# Fitting an antibody to a basic face of an Arm DNA-binding domain

How should a binder meet a surface where positive charges lie among aromatic rings and polar amides? The target, an Arm DNA-binding domain-containing protein, poses this problem on a site built mostly of strands. Its side chains offer salt bridges, hydrogen bonds and nonpolar packing, but each polar group buried against them must first give up water.

What follows is a ranked series of antibody Fv variants, each made from and compared with the best design so far. All structures and outcomes come from computation, so they are plausible but untested.

Target sequence: MAIKKKITNTSIKQLTIEDGRLNDTEISGFHARISPKGAIKYYFYYRLNGKQRNYLIGSVDSMTPAQARDLAKEKAGLVASGVDVQTQRAEERKAEGRR

Starting design: VH: EVQLVESGGGLVQPGGSLRLSCAASGFTISDSDMNWVRQAPGKGLEWVGEIESKSFSSTTHYAESVKGRFTISRDDSKNSLYLQMNSLKTEDTAVYYCARILDREDYLYGRGGEPAPWGQGTTVTVSS VL: DIVMTQTPLSLSVTPGQPASISCKSSQSLDPDDGWILLNWVLQKPGQSPQRLIYENSKRASGVPDRFSGSGSGTDFTLKISRVEAEDVGVYYCMQKTDLVTFGQGTKLEIK

Here is the predicted structure of the unmutated complex.
Amino acid sequence: MAIKKKITNTSIKQLTIEDGRLNDTEISGFHARISPKGAIKYYFYYRLNGKQRNYLIGSVDSMTPAQARDLAKEKAGLVASGVDVQTQRAEERKAEGRR
Amino acid sequence: EVQLVESGGGLVQPGGSLRLSCAASGFTISDSDMNWVRQAPGKGLEWVGEIESKSFSSTTHYAESVKGRFTISRDDSKNSLYLQMNSLKTEDTAVYYCARILDREDYLYGRGGEPAPWGQGTTVTVSS
Amino acid sequence: DIVMTQTPLSLSVTPGQPASISCKSSQSLDPDDGWILLNWVLQKPGQSPQRLIYENSKRASGVPDRFSGSGSGTDFTLKISRVEAEDVGVYYCMQKTDLVTFGQGTKLEIK
């Protein structure tokens, strides 16, 4: 069952593999998922033009909950203005010569 | 008991209009995406359009075959979904179903196992 | 739009025997988050469609465990381990990754 609680250092540490994910109470669509091997990543779920996307923000190993929340808020603002942030990131990676 | 009941079907001439209704019970219709799906006689299922949950501003999307002619709306106070069909064509002849089709948001909030009902359908016949 | 292509379009099966239905999508349904929004819907004769499998592999409430879904990417399969007379009907795959699209349907009949 998904847990709905503010994403903090405490709630991240309490997240178990059985829990699966933790949904933030402040930013709609912001959530953390825990893999079967225990890795925890932050995501931002959004919809745009009939498409549903789950944007990977980062790993708990590379950023704090506060940093992840700030990035989620930034992406939410861009999506609200019509920007498909997942497609934009993919296009930026192609422009850098990545495959 | 979770239920969807369609009404408003009937016989109409090409170029005419009809308004279909879908009354929901056992769940709050504005909390999920609601869909219209049709089935022409002897044919498969064809998606007609959707209205997104209230949390996504009740945005509507339509199949290309009906865009500009059909309008989906929802009345939250009556827990009801509507399909306004204008400029009807013979190829619009079908049984029309309303349906709750669960999406990524539902799975995100742990609702993936919730009922995803279809109504019994209401028949629209467009002929001269 | 994502095109869903089912094979076969018709099956005739002896009771007690297995059945398998393939569904191919025109683009990958693999998600970043592990939620494959691929459903199987059954329309029994004279009835409304009903959800059979959701999230690719999960059975809806009341669906017997002889039904199973699997697949990833563009290739998905519905299997019935032992077909029974009540399984007669038309099976549709359907995706909700983008705007909803259905496969053409597979009619299952009993020999």
């Amino acid at each position: 069952m998904a847990i709905k609680k503010k994403i903090t250092n405490t709630s991240i540490k309490q997240l178990t593999i059985e829990d699966g994910r933790l949904n933030d109470t402040e930013i709609s669509g912001f959530h953390a998922r825990i893999s079967p091997k225990g890795a925890i990543k932050y995501y931002f779920y959004y919809r745009l033009n009939g498409k549903q996307r789950n944007y990977l923000i980062g790993s708990v190993d590379s950023m704090t909950p506060a940093q992840a929340r700030d990035l989620a808020k930034e992406k939410a603002g861009l999506v609200a203005s019509g920007v498909d942030v997942q497609t934009q990131r993919a296009e930026e990676r192609k422009a850098e010569g990545r495959r | 008991e979770v239920q969807l009941v369609e009404s408003g079907g009937g016989l109409v001439q090409p170029g005419g209009s009809l308004r279909l209704s879908c009354a929901a019970s056992g769940f709050t219709i504005s909390d999920s995406d609601m869909n219209w799906v049709r089935q022409a006689p002897g044919k498969g299922l064809e998606w007609v359009g959707e209205i997104e949950s209230k949390s996504f501003s009740s945005t509507t999307h339509y199949a290309e075959s009906v865009k500009g002619r059909f309008t989906i709306s929802r009345d939250d106070s009556k827990n009801s979904l509507y399909l306004q069909m204008n400029s009807l064509k013979t190829e619009d002849t079908a049984v029309y179903y309303c349906a709750r089709i669960l999406d990524r948001e539902d799975y995100l909030y742990g609702r993936g196992g919730e009922p995803a009902p279809w109504g019994q359908g209401t028949t629209v016949t467009v002929s001269s | 739009d994502i095109v869903m292509t089912q094979t076969p379009l018709s099956l005739s099966v002896t009771p007690g025997q297995p059945a398998s239905i393939s569904c191919k999508s025109s683009q990958s349904l693999d998600p970043d988050d592990g939620w494959i929004l691929l459903n199987w819907v059954l329309q029994k004769p004279g009835q409304s469609p009903q959800r059979l499998i959701y999230e690719n592999s999960k059975r809806a409430s009341g669906v017997p465990d002889r039904f199973s879904g699997s697949g990833s990417g563009t290739d998905f399969t519905l299997k019935i381990s032992r077909v029974e007379a009540e399984d007669v009907g038309v099976y549709y795959c359907m995706q909700k990754t983008d705007l909803v699209t259905f496969g053409q349907g597979t009619k299952l009949e009993i020999k």

Binder residues are labelled heavy or light, and all others belong to the target. Numbering runs sequentially along each chain and follows no antibody scheme.

## The heavy CDR2 loop beside Tyr45 and Arg47

What happens when heavy Phe56→Met replaces a ring with a flexible chain?

Result: Predicted affinity is lower. Phenylalanine rests against target Tyr45 and Arg47, whereas the methionine variant cannot be placed reliably, leaving the cause uncertain.

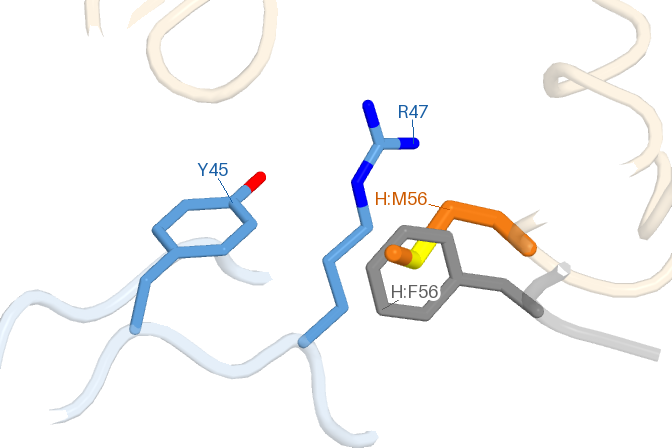
Heavy Phe56→Met, with the old side chain gray, the new one orange, and target Tyr45 and Arg47 blue. The close-ups each come from a single predicted structure, whose polar contacts are dashed; some don't hold up in repeat predictions, and the text doesn't count them.

How does heavy Phe56→Tyr, which adds a hydroxyl to the ring, fare?

Result: This variant also has lower predicted affinity. Its modelled position is too uncertain to show what becomes of the packing against Tyr45 and Arg47.

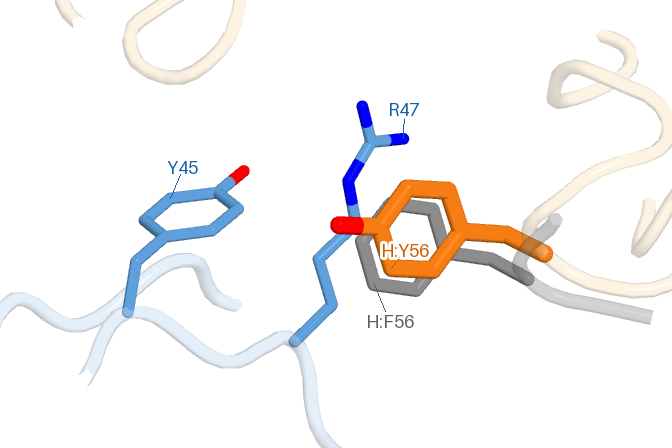
Heavy Phe56→Tyr beside target Tyr45 and Arg47.

What does a polar amide do here, in heavy Phe56→Gln?

Result: Predicted affinity is about the same. Glutamine keeps the contact with Arg47 and loses the one with Tyr45, suggesting that a ring is not essential. Phenylalanine stays.

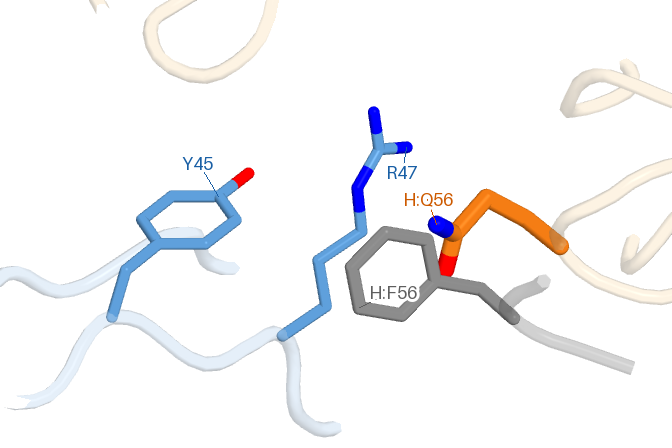
Heavy Phe56→Gln beside target Tyr45 and Arg47.

## The heavy chain around Arg47

What follows when heavy Asp103→Ser removes a charge from CDR3?

Result: Predicted affinity is higher, and the mutation is carried forward. Aspartate forms a salt bridge with Arg47 and lies against Gln52. Serine hydrogen-bonds to Arg47, while heavy Arg104 takes up packing against Gln52. Other binder acids already pair with Arg47, so this carboxylate may cost more to strip of water than it repays.

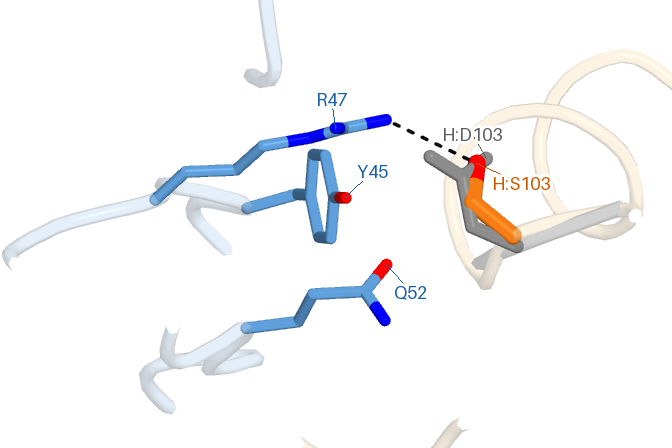
Heavy Asp103→Ser with target Tyr45, Arg47 and Gln52.

Does shortening an acid in CDR2, by heavy Glu52→Asp, matter?

Result: Predicted affinity hardly moves, so glutamate remains. Either acid reaches Arg47 for a salt bridge. Some contacts elsewhere disappear without evident cost, including that of framework residue heavy His61 with Gly50.

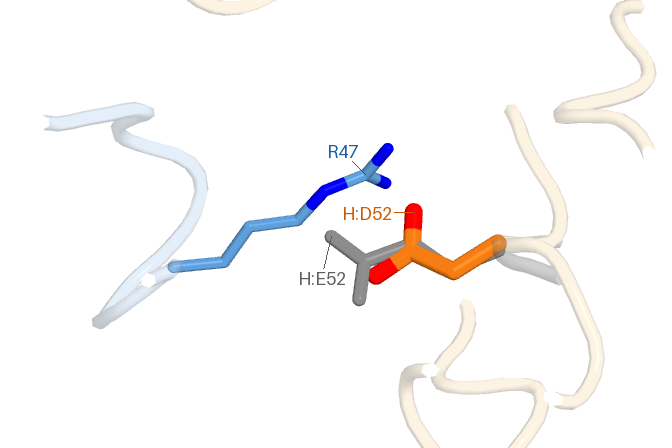
Heavy Glu52→Asp with target Arg47.

## Heavy loops from the target's N terminus to Tyr45

What is the effect of adding a methyl group to CDR3 with heavy Gly110→Ala?

Result: There is no clear change in predicted affinity, and glycine is kept. Both residues only graze Met1, Ala2 and Arg21, although the variant loses a hydrogen bond from the heavy Leu108 backbone to Asn23.

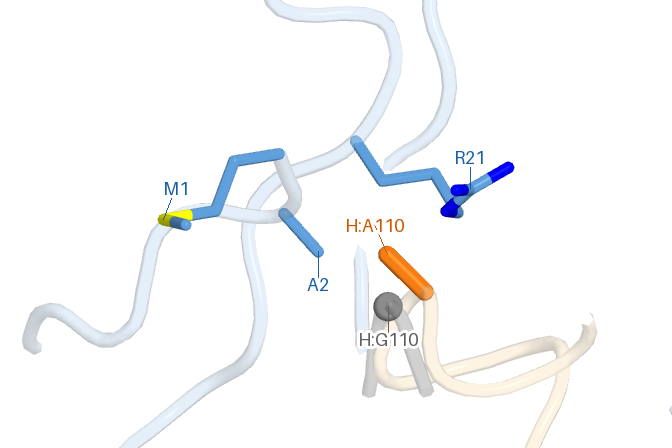
Heavy Gly110→Ala near target Met1, Ala2 and Arg21.

Back in CDR2, how does the branched side chain of heavy Phe56→Ile compare?

Result: Predicted affinity stays level, and phenylalanine is retained. Like glutamine, isoleucine touches Arg47 but gives up Tyr45. The contacts do not explain why these two are tolerated when methionine and tyrosine are not.

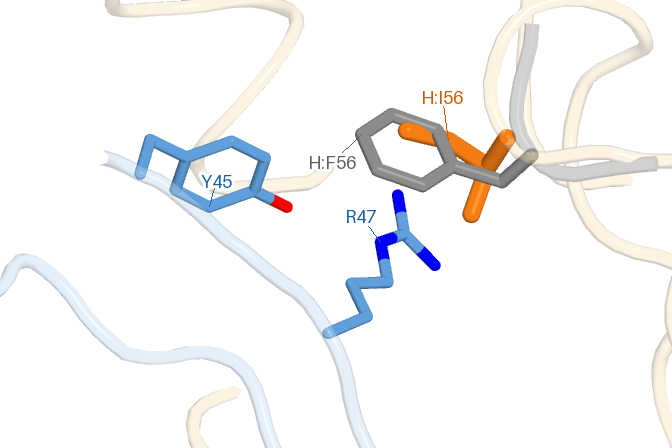
Heavy Phe56→Ile beside target Tyr45 and Arg47.

What if heavy Tyr109→Ser keeps a hydroxyl in CDR3 but drops the ring?

Result: With higher predicted affinity, this becomes the best design so far. Tyrosine leans on Asn23, whereas serine hydrogen-bonds to Arg21, so a short polar group may suit this spot better. Changes elsewhere may also count: light Asp32 gains a salt bridge with Arg89, and heavy Glu105 loses one with Arg47.

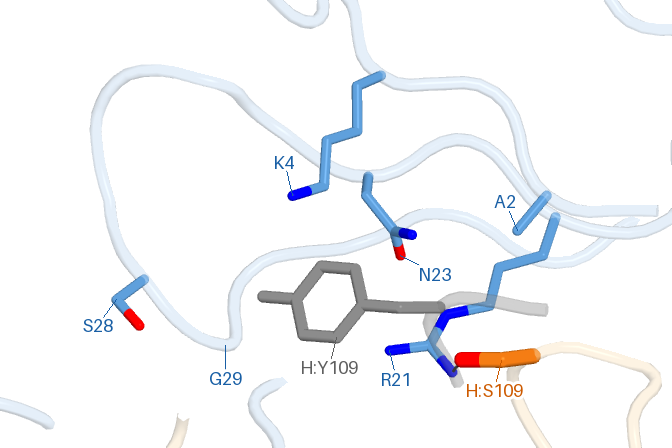
Heavy Tyr109→Ser with target residues including Ala2, Lys4, Arg21 and Asn23.

## The light CDR1 loop beside Arg33

How does the design respond to a much smaller side chain, in light Trp35→Val?

Result: Predicted affinity rises, and valine is adopted. Tryptophan lies against Arg33, which valine scarcely reaches. Around Gln52, hydrogen bonds from light Lys96 and light Thr97 give way to ones from heavy Asp33 and heavy Arg104. Less bulk may let the heavy chain settle better, since the local contact alone does not explain the gain.

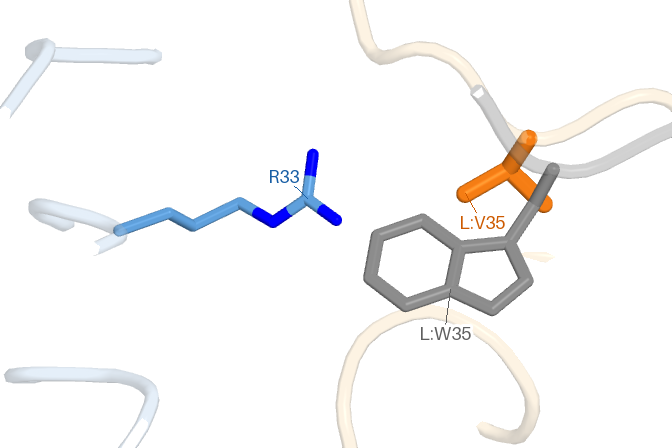
Light Trp35→Val beside target Arg33.

## The heavy CDR3 loop across the strands

What comes of exchanging a positive side chain for a hydrocarbon, in heavy Arg104→Leu?

Result: Predicted affinity is higher, so leucine is carried forward. It preserves the packing against Tyr45, Gln52 and Arg53 and the hydrogen bond from its own backbone to Gln52. The arginine side chain's bond to the Gln52 backbone is lost, as is that of heavy Ser103 to Arg47. Leucine probably helps by covering the same surface without bringing positive charge to a basic site.

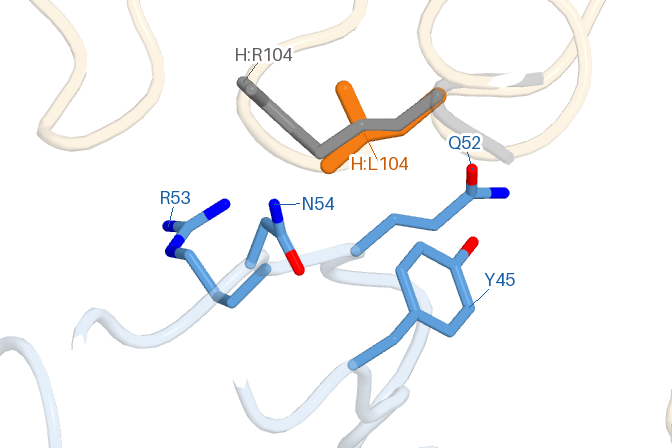
Heavy Arg104→Leu with target Tyr45, Gln52, Arg53 and Asn54.

Next door, what does the shorter, neutral side chain of heavy Glu105→Asn do?

Result: Predicted affinity is essentially unchanged, and the mutation is set aside. Both residues contact Tyr45, and asparagine's extra hydrogen bond to Arg21 brings no evident benefit.

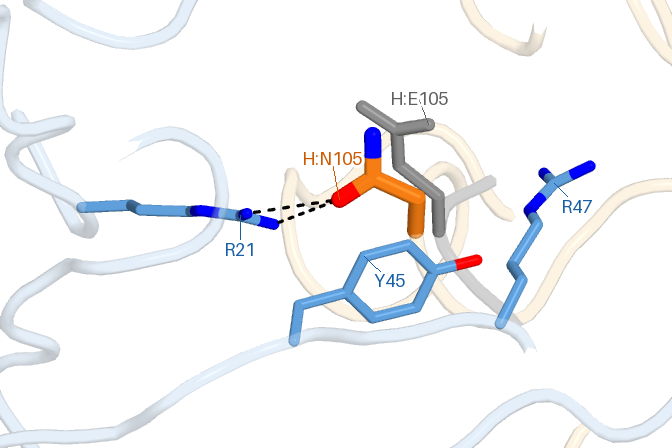
Heavy Glu105→Asn with target Arg21, Tyr45 and Arg47.

How does a longer polar side chain fare in heavy Ser103→Gln?

Result: Predicted affinity falls, and serine stays. By now serine only skims Arg47 and Gln52. Glutamine hydrogen-bonds to Arg47, but heavy Glu52 loses its packing there. Together with the aspartate comparison, this suggests that the position suits a small, neutral residue.

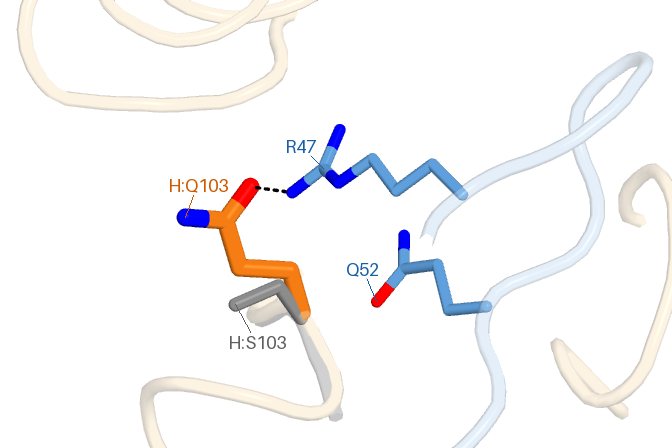
Heavy Ser103→Gln with target Arg47 and Gln52.

What happens when heavy Glu105→Trp puts a large aromatic group in place of an acid?

Result: The variant has higher predicted affinity and becomes the best design so far. Glutamate packs only against Tyr45, while tryptophan spreads over Asn23, Gly29, His31 and Tyr45, a patch that seems to suit a broad, flat ring. The binder also shifts, with heavy Glu50 gaining a salt bridge to Arg47 and heavy Leu104 leaving Arg53, so the benefit may not be wholly local.

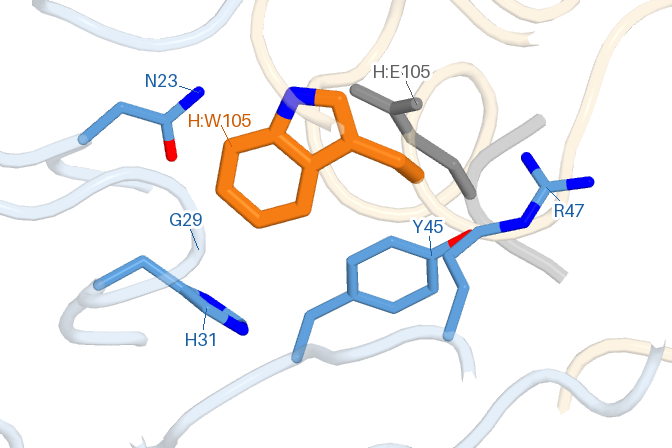
Heavy Glu105→Trp with target Asn23, Gly29, His31, Tyr45 and Arg47.

With target Arg21 nearby, what is the effect of heavy Trp105→Asp?

Result: Predicted affinity is far lower, so tryptophan is kept. Aspartate forms a salt bridge with Arg21 and still touches Tyr45, but abandons Asn23, Gly29 and His31. The bridge from heavy Glu50 to Arg47 also breaks. The new charge pair apparently cannot make up for these losses.

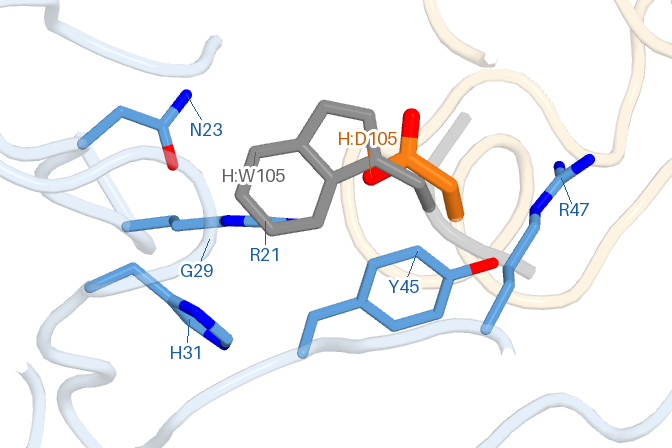
Heavy Trp105→Asp with target Arg21, Asn23, Gly29, His31, Tyr45 and Arg47.

## Both CDR3 loops around Gln52

Does the longer reach of light Thr97→Gln make a difference?

Result: Predicted affinity holds steady, and threonine remains. Neither residue makes more than glancing contact with Gln52, which probably explains the indifference.

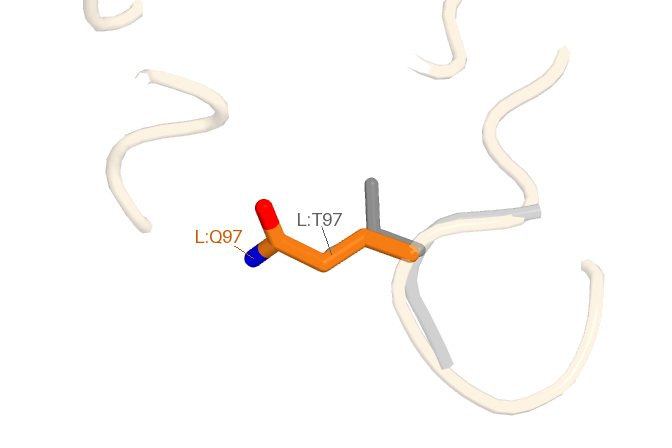
Light Thr97→Gln, with no target residue near enough to be drawn.

What does a smaller, hydroxyl-bearing side chain do in heavy Leu104→Thr?

Result: Predicted affinity drops sharply, and leucine stays. Threonine retains the packing against Tyr45 and Gln52 and the backbone hydrogen bond, and adds a side-chain bond to Gln52. Among other rearrangements, heavy Glu50 loses its bridge to Arg47 and heavy Ser109 loses a hydrogen bond to Asn23. Leucine outranks both arginine and threonine, which suggests that nonpolar bulk matters more here than a side-chain hydrogen bond.

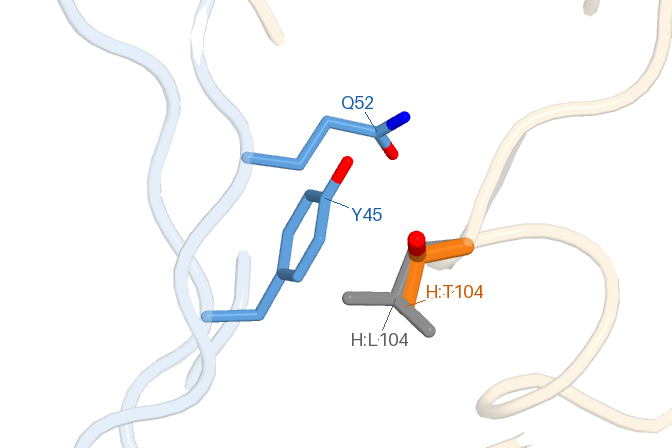
Heavy Leu104→Thr with target Tyr45 and Gln52.

## The whole interface

The best design overall combines heavy Asp103→Ser, heavy Arg104→Leu, heavy Glu105→Trp, heavy Tyr109→Ser and light Trp35→Val. Its predicted affinity is far higher than that of the starting design, and its interface is modelled with confidence.

Final design: VH: EVQLVESGGGLVQPGGSLRLSCAASGFTISDSDMNWVRQAPGKGLEWVGEIESKSFSSTTHYAESVKGRFTISRDDSKNSLYLQMNSLKTEDTAVYYCARILSLWDYLSGRGGEPAPWGQGTTVTVSS VL: DIVMTQTPLSLSVTPGQPASISCKSSQSLDPDDGVILLNWVLQKPGQSPQRLIYENSKRASGVPDRFSGSGSGTDFTLKISRVEAEDVGVYYCMQKTDLVTFGQGTKLEIK

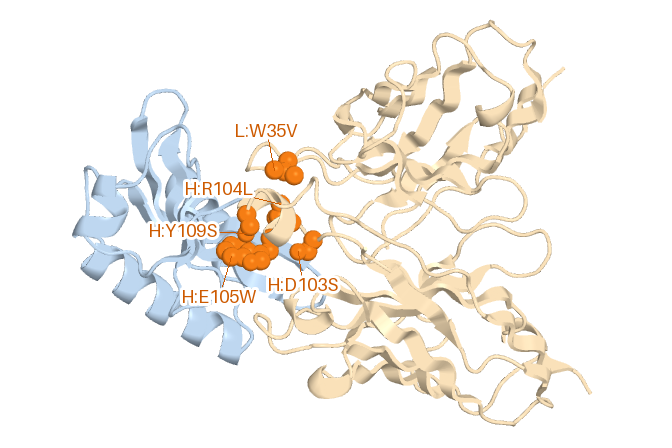
The final complex, with the target pale blue, the binder pale orange, and side chains that differ from the start as orange spheres.

The predictions favor a nonpolar centre over target Tyr45. Heavy Leu104 supplies aliphatic packing and a backbone hydrogen bond to Gln52, heavy Trp105 extends a broad ring to Asn23, Gly29 and His31, and heavy Leu108 covers Tyr45 and Asn54. Heavy Phe56 adds packing against Tyr45 and Arg47, though glutamine and isoleucine do about as well where tried.

Around this centre, the modelled interface pairs heavy Asp33, heavy Glu50 and heavy Glu52 with Arg47, light Asp98 with Lys51, and light Asp32 with Gln86. Smaller neutral residues are favored nearby: serine at heavy 103 and heavy 109, and valine at light 35.

The predictions argue against methionine or tyrosine at heavy 56, aspartate or glutamine at heavy 103, arginine or threonine at heavy 104, and an acid in place of the ring at heavy 105. Even on this basic surface, an added salt bridge or hydrogen bond does not ensure higher predicted affinity.